# Shaping a nanobody against a bacterial DUF86 domain-containing protein

A largely helical protein surface poses a chemical problem for a binder, because the helices use most of their backbone hydrogen-bonding groups internally and present mainly side chains. At this site on a bacterial DUF86 domain-containing protein, leucine, isoleucine and methionine lay close to acidic and amide groups. The binder, a 118-residue nanobody, had to cover the nonpolar surface without stranding the polar groups beside it.

Target sequence: MPNPRDIRDYLHDILHDIDNARNFTSNMSLPEFQADEKTIYAVAKCLENIGEAVKRMPDDIRDKYNIIPWREIAGMRDILSHEYFQVEVAEMWITVQNDLQSLEDAVKQILSEMEFRQ

Starting nanobody: EVQLVESGGGLVQPGGSLRLSCTASGMPLDPFSMGWYRQAPGNQRELAATISILGNTKYADSVKGRFTISRDKNTVYLQMNSLKPEDTAVYYCHLEYRSLLNGRGEYWGQGTQVTVSS

The predicted pose of the binder on its target:
């Protein structure tokens, strides 16, 4: 079981990878992203890292914060690690543009609650 | 929740024109594709036209050269020219959403009647 400091570190890693994925695609259109293989790999790695950090979260954290789709996020990591060549670039783009905000909000809420418990 | 609101159907003489529109509303979305399917009485629903998030278009052979699909964000348009009696059908707006976190969803409008009759 990871200790509370390790859990906070994983949560900050998630926030960092969300920020990176957004920054890497900022000022870029989808056609530009599709043509930019280096940026595609960088974003894919960010999303994979998010899924890996989620897989390391203990069950009591997952049970307490069930608004986060833990299974789907972990599944994203498995797809990116094992079936990457079947992933459409447009799906990755849509994930970054539309789906990361709610995860970011939930992670920030968890971190705030952990701070108040100390 | 995603909702599709269609407009522009009606009665028109052969050789006439109609312009269909469909606006997606609900949660902020950047759909993977939008388009139009049609269903004549006694027939199966068939593709008329689609346009992807990249702007790639696909048309049924029966409408090529007469129909033009276009998209402005969450609104899709179908310009139907040189209409024929066989174009008589209910036209359904279709939207596809895809992401690594939320998977794949399809959404349909209520349908708008297009009738081509002398």
């Amino acid at each position: 079981m990871p200790n509370p400091r390790d859990i906070r570190d994983y949560l900050h890693d998630i926030l960092h990878d969300i920020d990176n994925a957004r920054n890497f695609t900022s000022n870029m259109s989808l056609p530009e992203f599709q043509a930019d293989e280096k940026t595609i790999y960088a974003v894919a790695k960010c999303l994979e890292n998010i899924g890996e950090a989620v897989k390391r979260m203990p069950d009591d954290i997952r049970d307490k914060y069930n608004i986060i789709p833990w299974r789907e996020i972990a599944g994203m990591r498995d797809i990116l690690s094992h079936e990457y060549f079947q992933v459409e670039v447009a799906e990755m783009w849509i994930t970054v543009q539309n789906d990361l905000q709610s995860l970011e909000d939930a992670v920030k809420q968890i971190l705030s609650e952990m701070e108040f418990r100390q | 929740e995603v909702q599709l609101v269609e407009s522009g159907g009606g009665l028109v003489q052969p050789g006439g024109s109609l312009r269909l529109s469909c606006t997606a509303s609900g949660m902020p979305l950047d759909p993977f594709s939008m388009g139009w399917y049609r269903q004549a009485p006694g027939n199966q629903r068939e593709l008329a036209a689609t346009i992807s998030i990249l702007g790639n278009t696909k048309y049924a052979d029966s409408v090529k050269g007469r129909f033009t699909i276009s998209r402005d964000k969450n609104t899709v348009y179908l310009q139907m020219n040189s209409l024929k009696p066989e174009d008589t059908a209910v036209y359904y707006c279709h939207l596809e959403y895809r992401s690594l976190l939320n998977g794949r969803g399809e959404y349909w409008g209520q349908g708008t009647q297009v009738t081509v009759s002398s």

All structures and outcomes here were computed, with predicted complexes judged at their interface, and none was measured. Residues are numbered sequentially along each chain, not by an antibody convention. Every replacement was made in the nanobody, on the best design so far, called the template.

In the starting model, the nanobody's first loop, CDR1, laid F32 against target E88, A90 and I94. In CDR2, I53 and L54 met target L30. CDR3 supplied a salt bridge, nonpolar packing and hydrogen bonds through residues 97 to 102.

## Trial 1: P28G

P28G was predicted to stabilize the complex. The CDR1 proline had made no lasting contact with the target, and glycine only grazed target N98, which hardly explains the gain. Proline restricts the backbone while glycine frees it, so the loop may have settled more easily against the helix. This variant became the template.

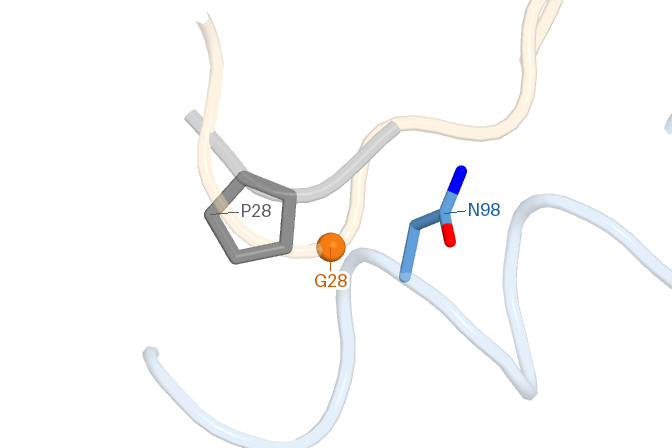
P28G near target N98, with the old side chain gray, the new one orange and target residues blue, as in all the close-ups. Dashes in these pictures mark polar contacts in a single prediction; only those that persist from model to model count as bonds in the text.

## Trial 2: D30S, S99M, L100M

Together, D30S, S99M and L100M came out far behind in the prediction. In the template, CDR1's D30 brushed target I94 and N98. In CDR3, S99 lay against target T95 and hydrogen-bonded to D99, while L100 packed against target M76, L80, V87 and T95. The variant had no reliable pose, so its contacts could not be read. Methionine lacks serine's hydroxyl, which was one possible cost.

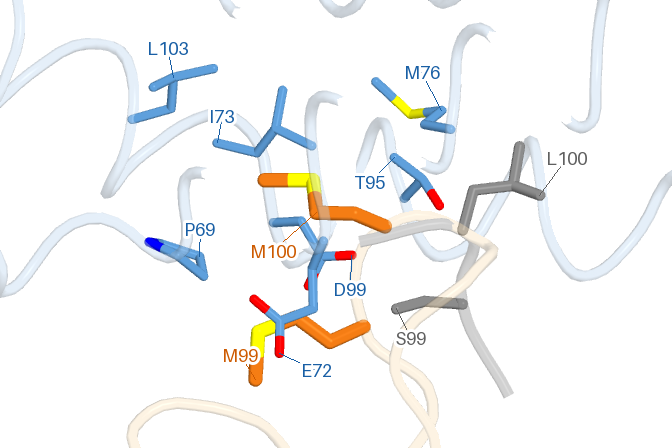
L100M and S99M with target P69, E72, I73, M76, T95, D99 and L103.

## Trial 3: L54M

L54M ranked about level with the template. At this CDR2 position, leucine and methionine both rested against target L30 and Q34. The patch apparently accepted either a branched or an unbranched nonpolar chain of similar size. The template kept its leucine.

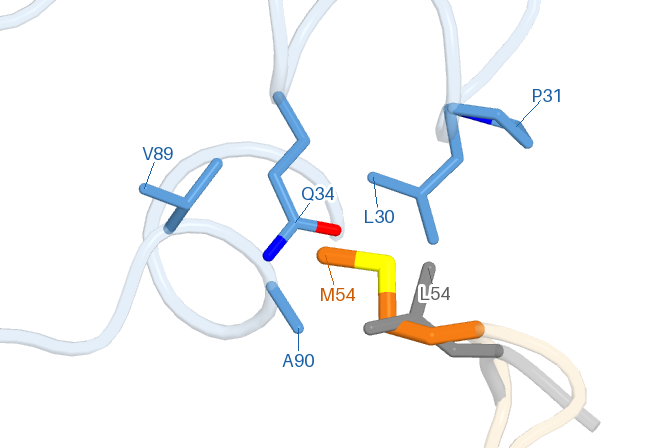
L54M with target L30, P31, Q34, V89 and A90.

## Trial 4: D30M, R98W, L100R

D30M, R98W and L100R were predicted to destabilize the complex severely, and no trustworthy pose emerged. R98, in CDR3, had formed a salt bridge with target E88 and lain against E91, and tryptophan offered these acids no positive charge. Arginine at position 100 also brought a charge to a spot that had faced mostly nonpolar groups. Either could have hurt, and the effect of methionine at the lightly engaged position 30 could not be separated out.

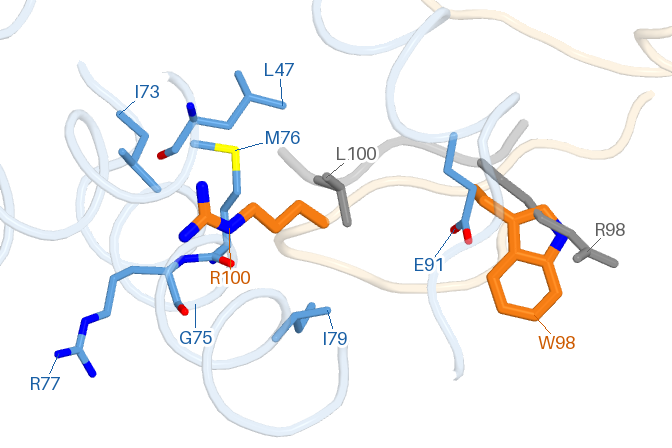
L100R and R98W, laid onto the template's pose, with target L47, I73, G75, M76, R77, I79 and E91.

## Trial 5: Y97N, S99L, R104F

The variant carrying Y97N, S99L and R104F ranked far lower. All three CDR3 residues had engaged target acids: Y97 and S99 hydrogen-bonded to D99, and R104 formed a salt bridge with E91. Y97 had also covered target I94. The new placement was too uncertain to interpret, but leucine and phenylalanine could not supply those polar bonds, and asparagine probably lacked tyrosine's reach.

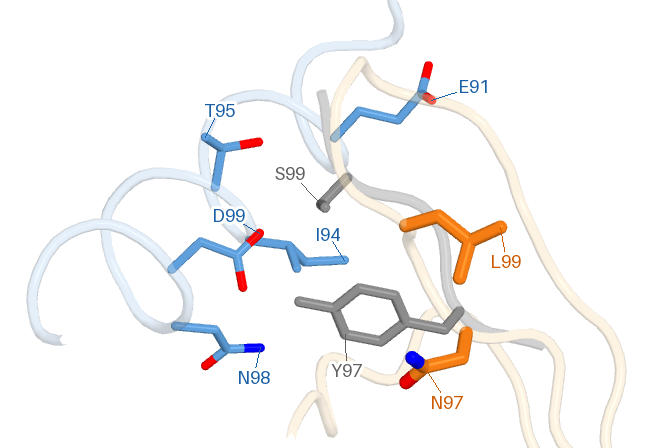
S99L and Y97N, laid onto the template's pose, with target E91, I94, T95, N98 and D99.

## Trial 6: L29I, Y97W, L100M

L29I, Y97W and L100M came out behind in the prediction, with no dependable pose. CDR1's L29 had only skimmed target N98, whereas Y97 and L100 were well engaged. Each replacement kept the general chemical class but altered the shape, and tryptophan also lacked the hydroxyl suited to target D99. Similar chemistry may not have been enough for a close fit.

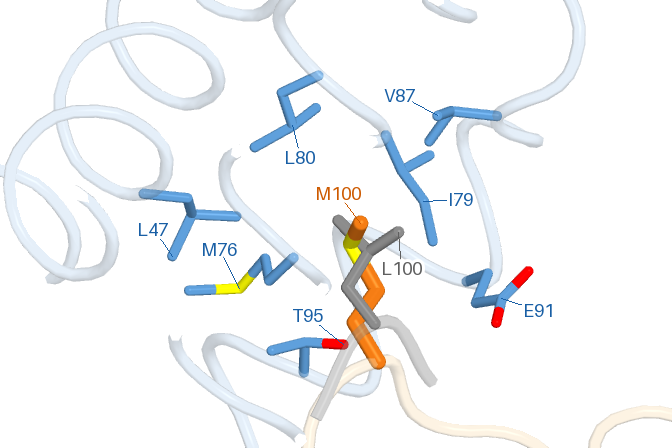
L100M with target L47, M76, I79, L80, V87, E91 and T95.

## Trial 7: G28Q, R98L, L100W

With G28Q, R98L and L100W, the design ranked far below the template and could not be placed with confidence. Glutamine gave up glycine's backbone freedom near target N98, and leucine removed the charge that had paired with target E88. Tryptophan may also have been too bulky for the space between target M76, V87 and T95.

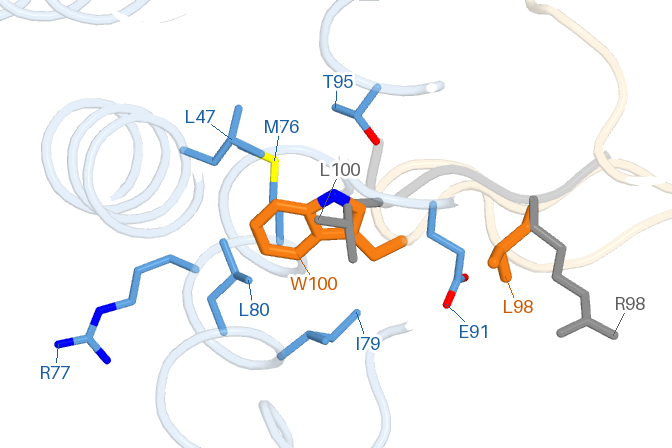
L100W and R98L, laid onto the template's pose, with target L47, M76, R77, I79, L80, E91 and T95.

## Trial 8: D30Y, L100G, L101M

The combination of D30Y, L100G and L101M was predicted to destabilize the complex greatly. Nanobody L101 had packed against target I73, M76, T95 and D99, next to the patch covered by nanobody L100. Glycine removed the side chain at position 100 just as its neighbor changed shape, plausibly weakening the anchor of CDR3. Without a credible pose, nothing could be concluded about tyrosine at position 30.

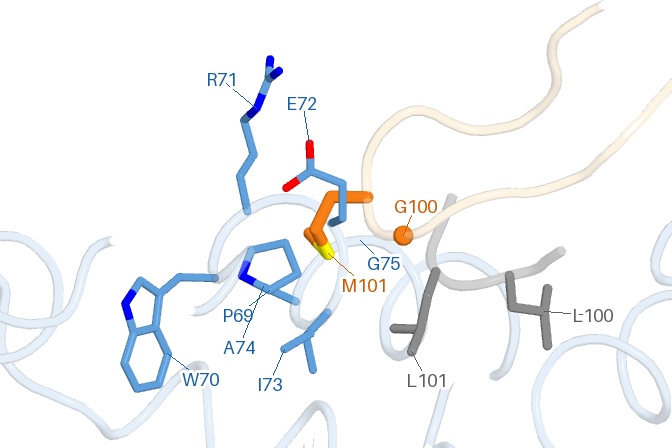
L100G and L101M, laid onto the template's pose, with target P69, W70, R71, E72, I73, A74 and G75.

## Trial 9: D30Y, P31I, L101F

D30Y, P31I and L101F came out ahead in the prediction. Where aspartate had barely reached the target, Y30 packed against W93, Q97 and N98 and made a backbone hydrogen bond to N98. I31 lightly touched target I94, whereas the proline had held no stable contact. F101 kept leucine's partners and extended to the target's L100 and L103.

Both aromatic rings seem to have covered surface that smaller residues had left open, though no replacement was tested alone. D30Y had also been present in trial 8, a reminder that a group's result need not apply to each member. All three were carried into the new template.

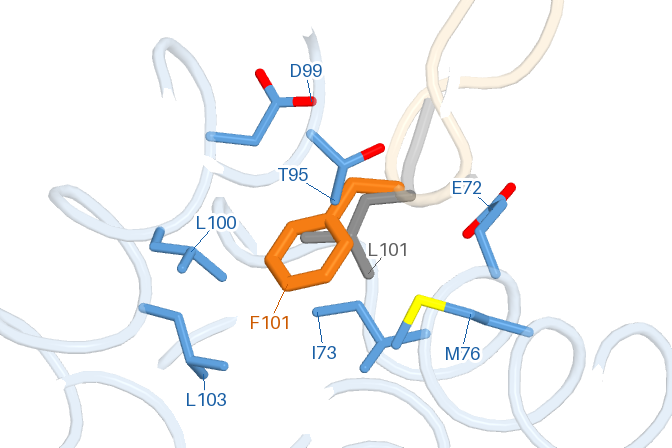
L101F with target E72, I73, M76, T95, D99, L100 and L103.

## Trial 10: M27T, R98K, F101H

M27T, R98K and F101H ranked far lower than the new template, leaving the pose unresolved. CDR1's M27 had made a backbone hydrogen bond to target N98, which threonine could in principle retain. Lysine kept the charge facing target E88 but lacked arginine's broad, flat hydrogen-bonding group. Histidine was smaller and more polar than phenylalanine, probably a poorer match for target I73, L100 and L103.

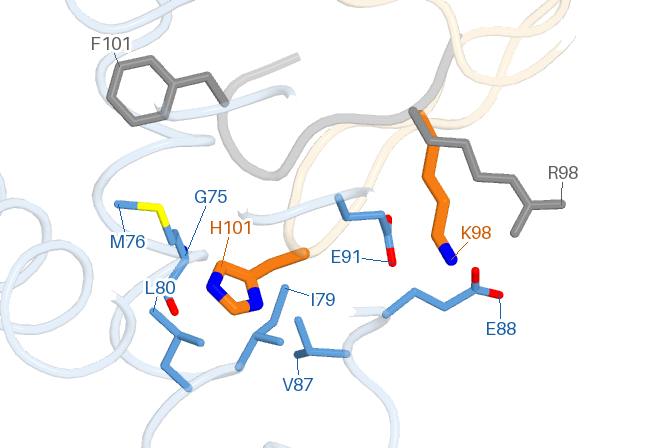
F101H and R98K, laid onto the template's pose, with target G75, M76, I79, L80, V87, E88 and E91.

## Trial 11: M27Q, Y30T, R98W

The prediction put M27Q, Y30T and R98W far behind, with no reliable binding geometry. Threonine removed the ring that had lain against target W93 and Q97, and tryptophan again removed the charge facing target E88. Glutamine might also have disturbed the backbone near target N98. With both CDR1 and CDR3 altered, the cause remained open.

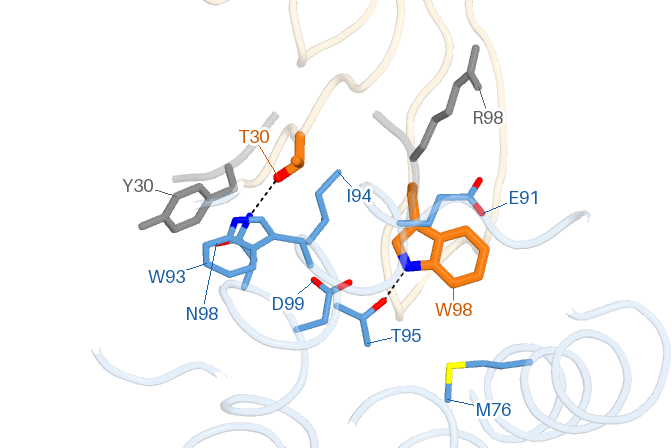
R98W and Y30T with target M76, E91, W93, I94, T95, N98 and D99.

## Trial 12: I53V, R98H, L100F

A large destabilization of the complex was predicted for I53V, R98H and L100F, and the pose was uncertain. Valine shortened the CDR2 side chain that had spanned target L30 and I94. Histidine, short and mostly uncharged at neutral pH, was an unlikely partner for target E88. Phenylalanine may have crowded the space where leucine now met target M76, V87, M92 and T95.

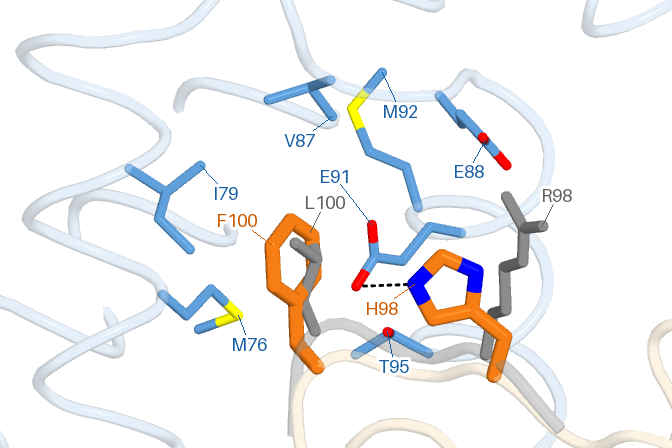
L100F and R98H with target M76, I79, V87, E88, E91, M92 and T95.

## Trial 13: L29S

On its own, L29S ranked far lower and yielded no convincing pose. In this template, L29 had hydrogen-bonded to target N98 through its backbone. Serine has the same backbone groups, so that contact does not explain the loss. The leucine side chain may instead have helped to hold CDR1 in shape.

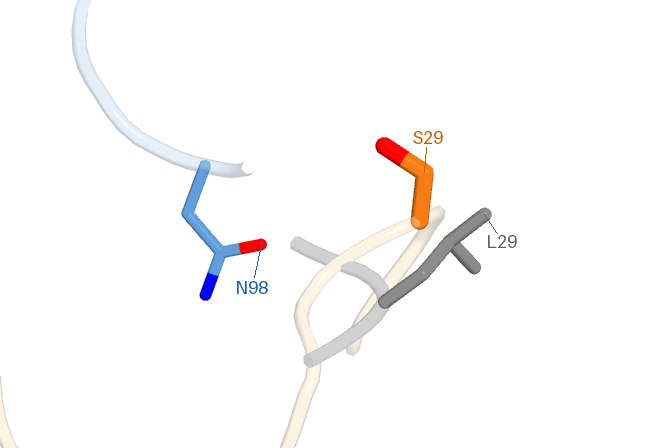
L29S near target N98.

## Trial 14: Y30L, Y97F, S99A

Y30L, Y97F and S99A fell far behind in the prediction. The latter two each removed just a hydroxyl from a residue that had hydrogen-bonded to target D99, while leucine replaced the ring beside target W93. No pose was secure enough to inspect. A covered carboxylate without donors is costly, so the result fitted a need for those hydroxyls, although Y30L could also have contributed.

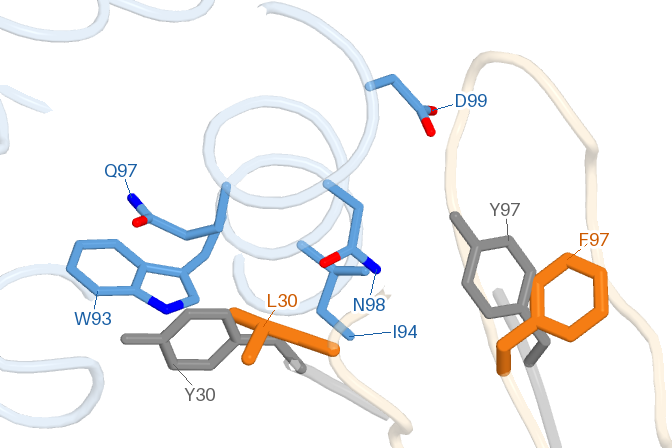
Y30L and Y97F with target W93, I94, Q97, N98 and D99.

## Trial 15: L100S

L100S alone was predicted to destabilize the complex sharply, and the nanobody lost its well-defined placement. Leucine had packed against target M76, V87, M92 and T95, with a backbone hydrogen bond to T95. Small, polar serine could not cover the same surface. Since every other substitute here had also appeared only in lower-ranking variants, leucine's shape may have mattered along with its hydrophobicity.

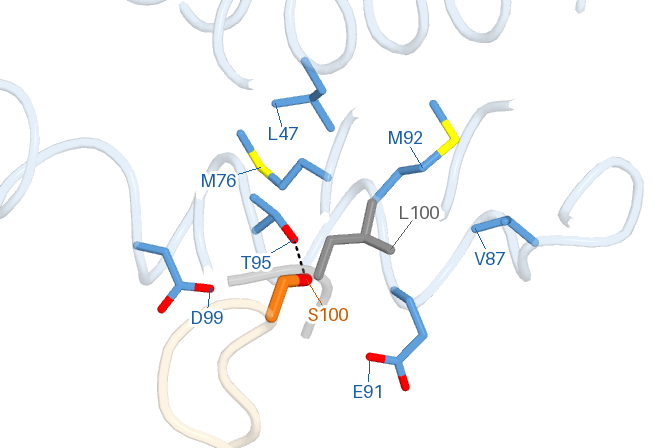
L100S with target L47, M76, V87, E91, M92, T95 and D99.

## Trial 16: S33A, L54M, N102Y

S33A, L54M and N102Y ranked higher than the template. Position 33, in CDR1, made no persistent target contact before or after, and M54 kept the packing against target L30 and Q34. In CDR3, Y102 traded asparagine's hydrogen bond to target D99 for packing against P69 and D99. Nanobody Y97 also gained a hydrogen bond to target N98.

Aromatic rings pack well against proline, and L54M had been neutral on an earlier template. N102Y was therefore a plausible source of the gain, though it was not isolated. All three entered the template.

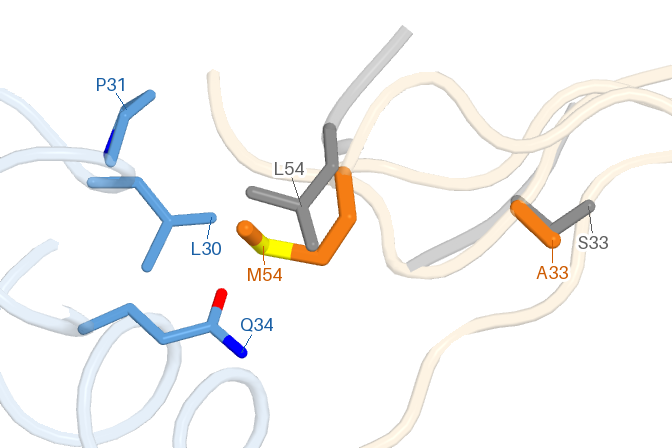
L54M and S33A with target L30, P31 and Q34.

## Trial 17: F32I, I53F, M54Y

The design with F32I, I53F and M54Y came out far behind in the prediction, and its pose shifted. I32 held none of phenylalanine's contacts with target E88, A90 and I94. F53 moved from target L30 and I94 to A90, and Y54 left target L30 and Q34 to hydrogen-bond with E88. Nanobody Y30 also lost target W93, Q97 and N98, meeting E88 and A90 instead. The new hydrogen bonds apparently did not repay the lost packing.

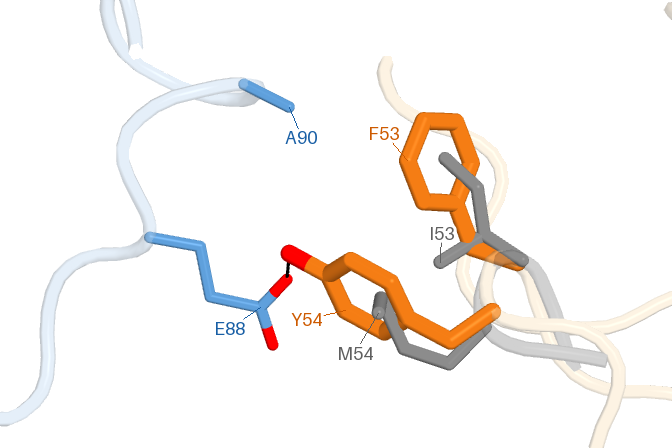
I53F and M54Y with target E88 and A90, the old binder laid onto the new pose.

## Trial 18: L29S, K58N, G105R

L29S, K58N and G105R ranked far below the template. Positions 58 in CDR2 and 105 in CDR3 had no sustained target contact in either form. S29 hydrogen-bonded to target N98, which leucine had only brushed in this template, and nanobody I31, Y97 and L100 gained packing against target Q97, N98 and E91, respectively. However, nanobody Y30 lost its packing against target W93 and Q97 and its backbone bond to N98. Together with trial 13, this suggested that L29 helped to position its aromatic neighbor.

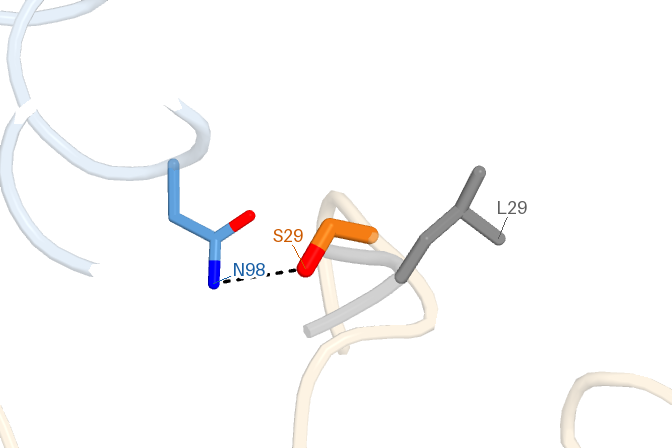
L29S beside target N98.

## What the predictions favor at this site

The best design was the template from trial 16, carrying P28G, D30Y, P31I, S33A, L54M, L101F and N102Y. It ranked far higher than the start, and its predicted interface was moderately confident.

Final nanobody: EVQLVESGGGLVQPGGSLRLSCTASGMGLYIFAMGWYRQAPGNQRELAATISIMGNTKYADSVKGRFTISRDKNTVYLQMNSLKPEDTAVYYCHLEYRSLFYGRGEYWGQGTQVTVSS

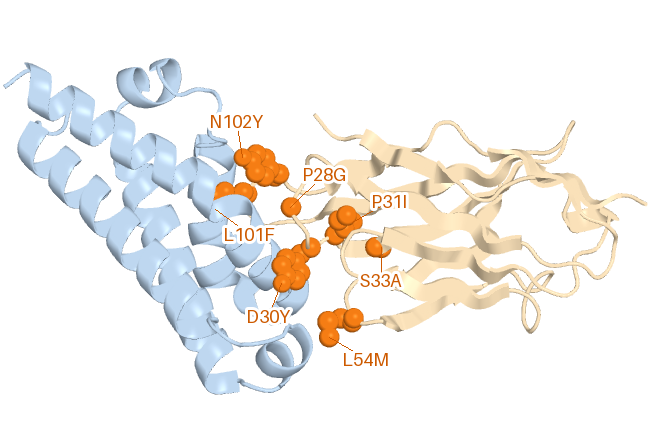
The whole final complex, with the target pale blue, the binder pale orange and side chains that differ from the start as orange spheres.

The predictions favored a nonpolar CDR3 anchor, with leucine at position 100 against target M76, V87, M92 and T95, and phenylalanine at 101 reaching target I73, L100 and L103. Around it, they favored arginine at 98 for target E88, the hydroxyls of Y97 and S99 for target D99, and tyrosine at 102 against target P69.

In CDR1, the preferred pattern was glycine at 28, leucine at 29, tyrosine at 30 against target W93, Q97 and N98, and phenylalanine at 32 over target A90 and I94. In CDR2, it was isoleucine at 53 and either leucine or methionine at 54, covering target L30.

The clearest things to avoid were serine at 29 or 100, each unfavorable alone. Less certainly, because these changes came in groups, the predictions disfavored replacing R98, stripping the hydroxyls that faced target D99, or moving aromatic bulk from position 32 into CDR2.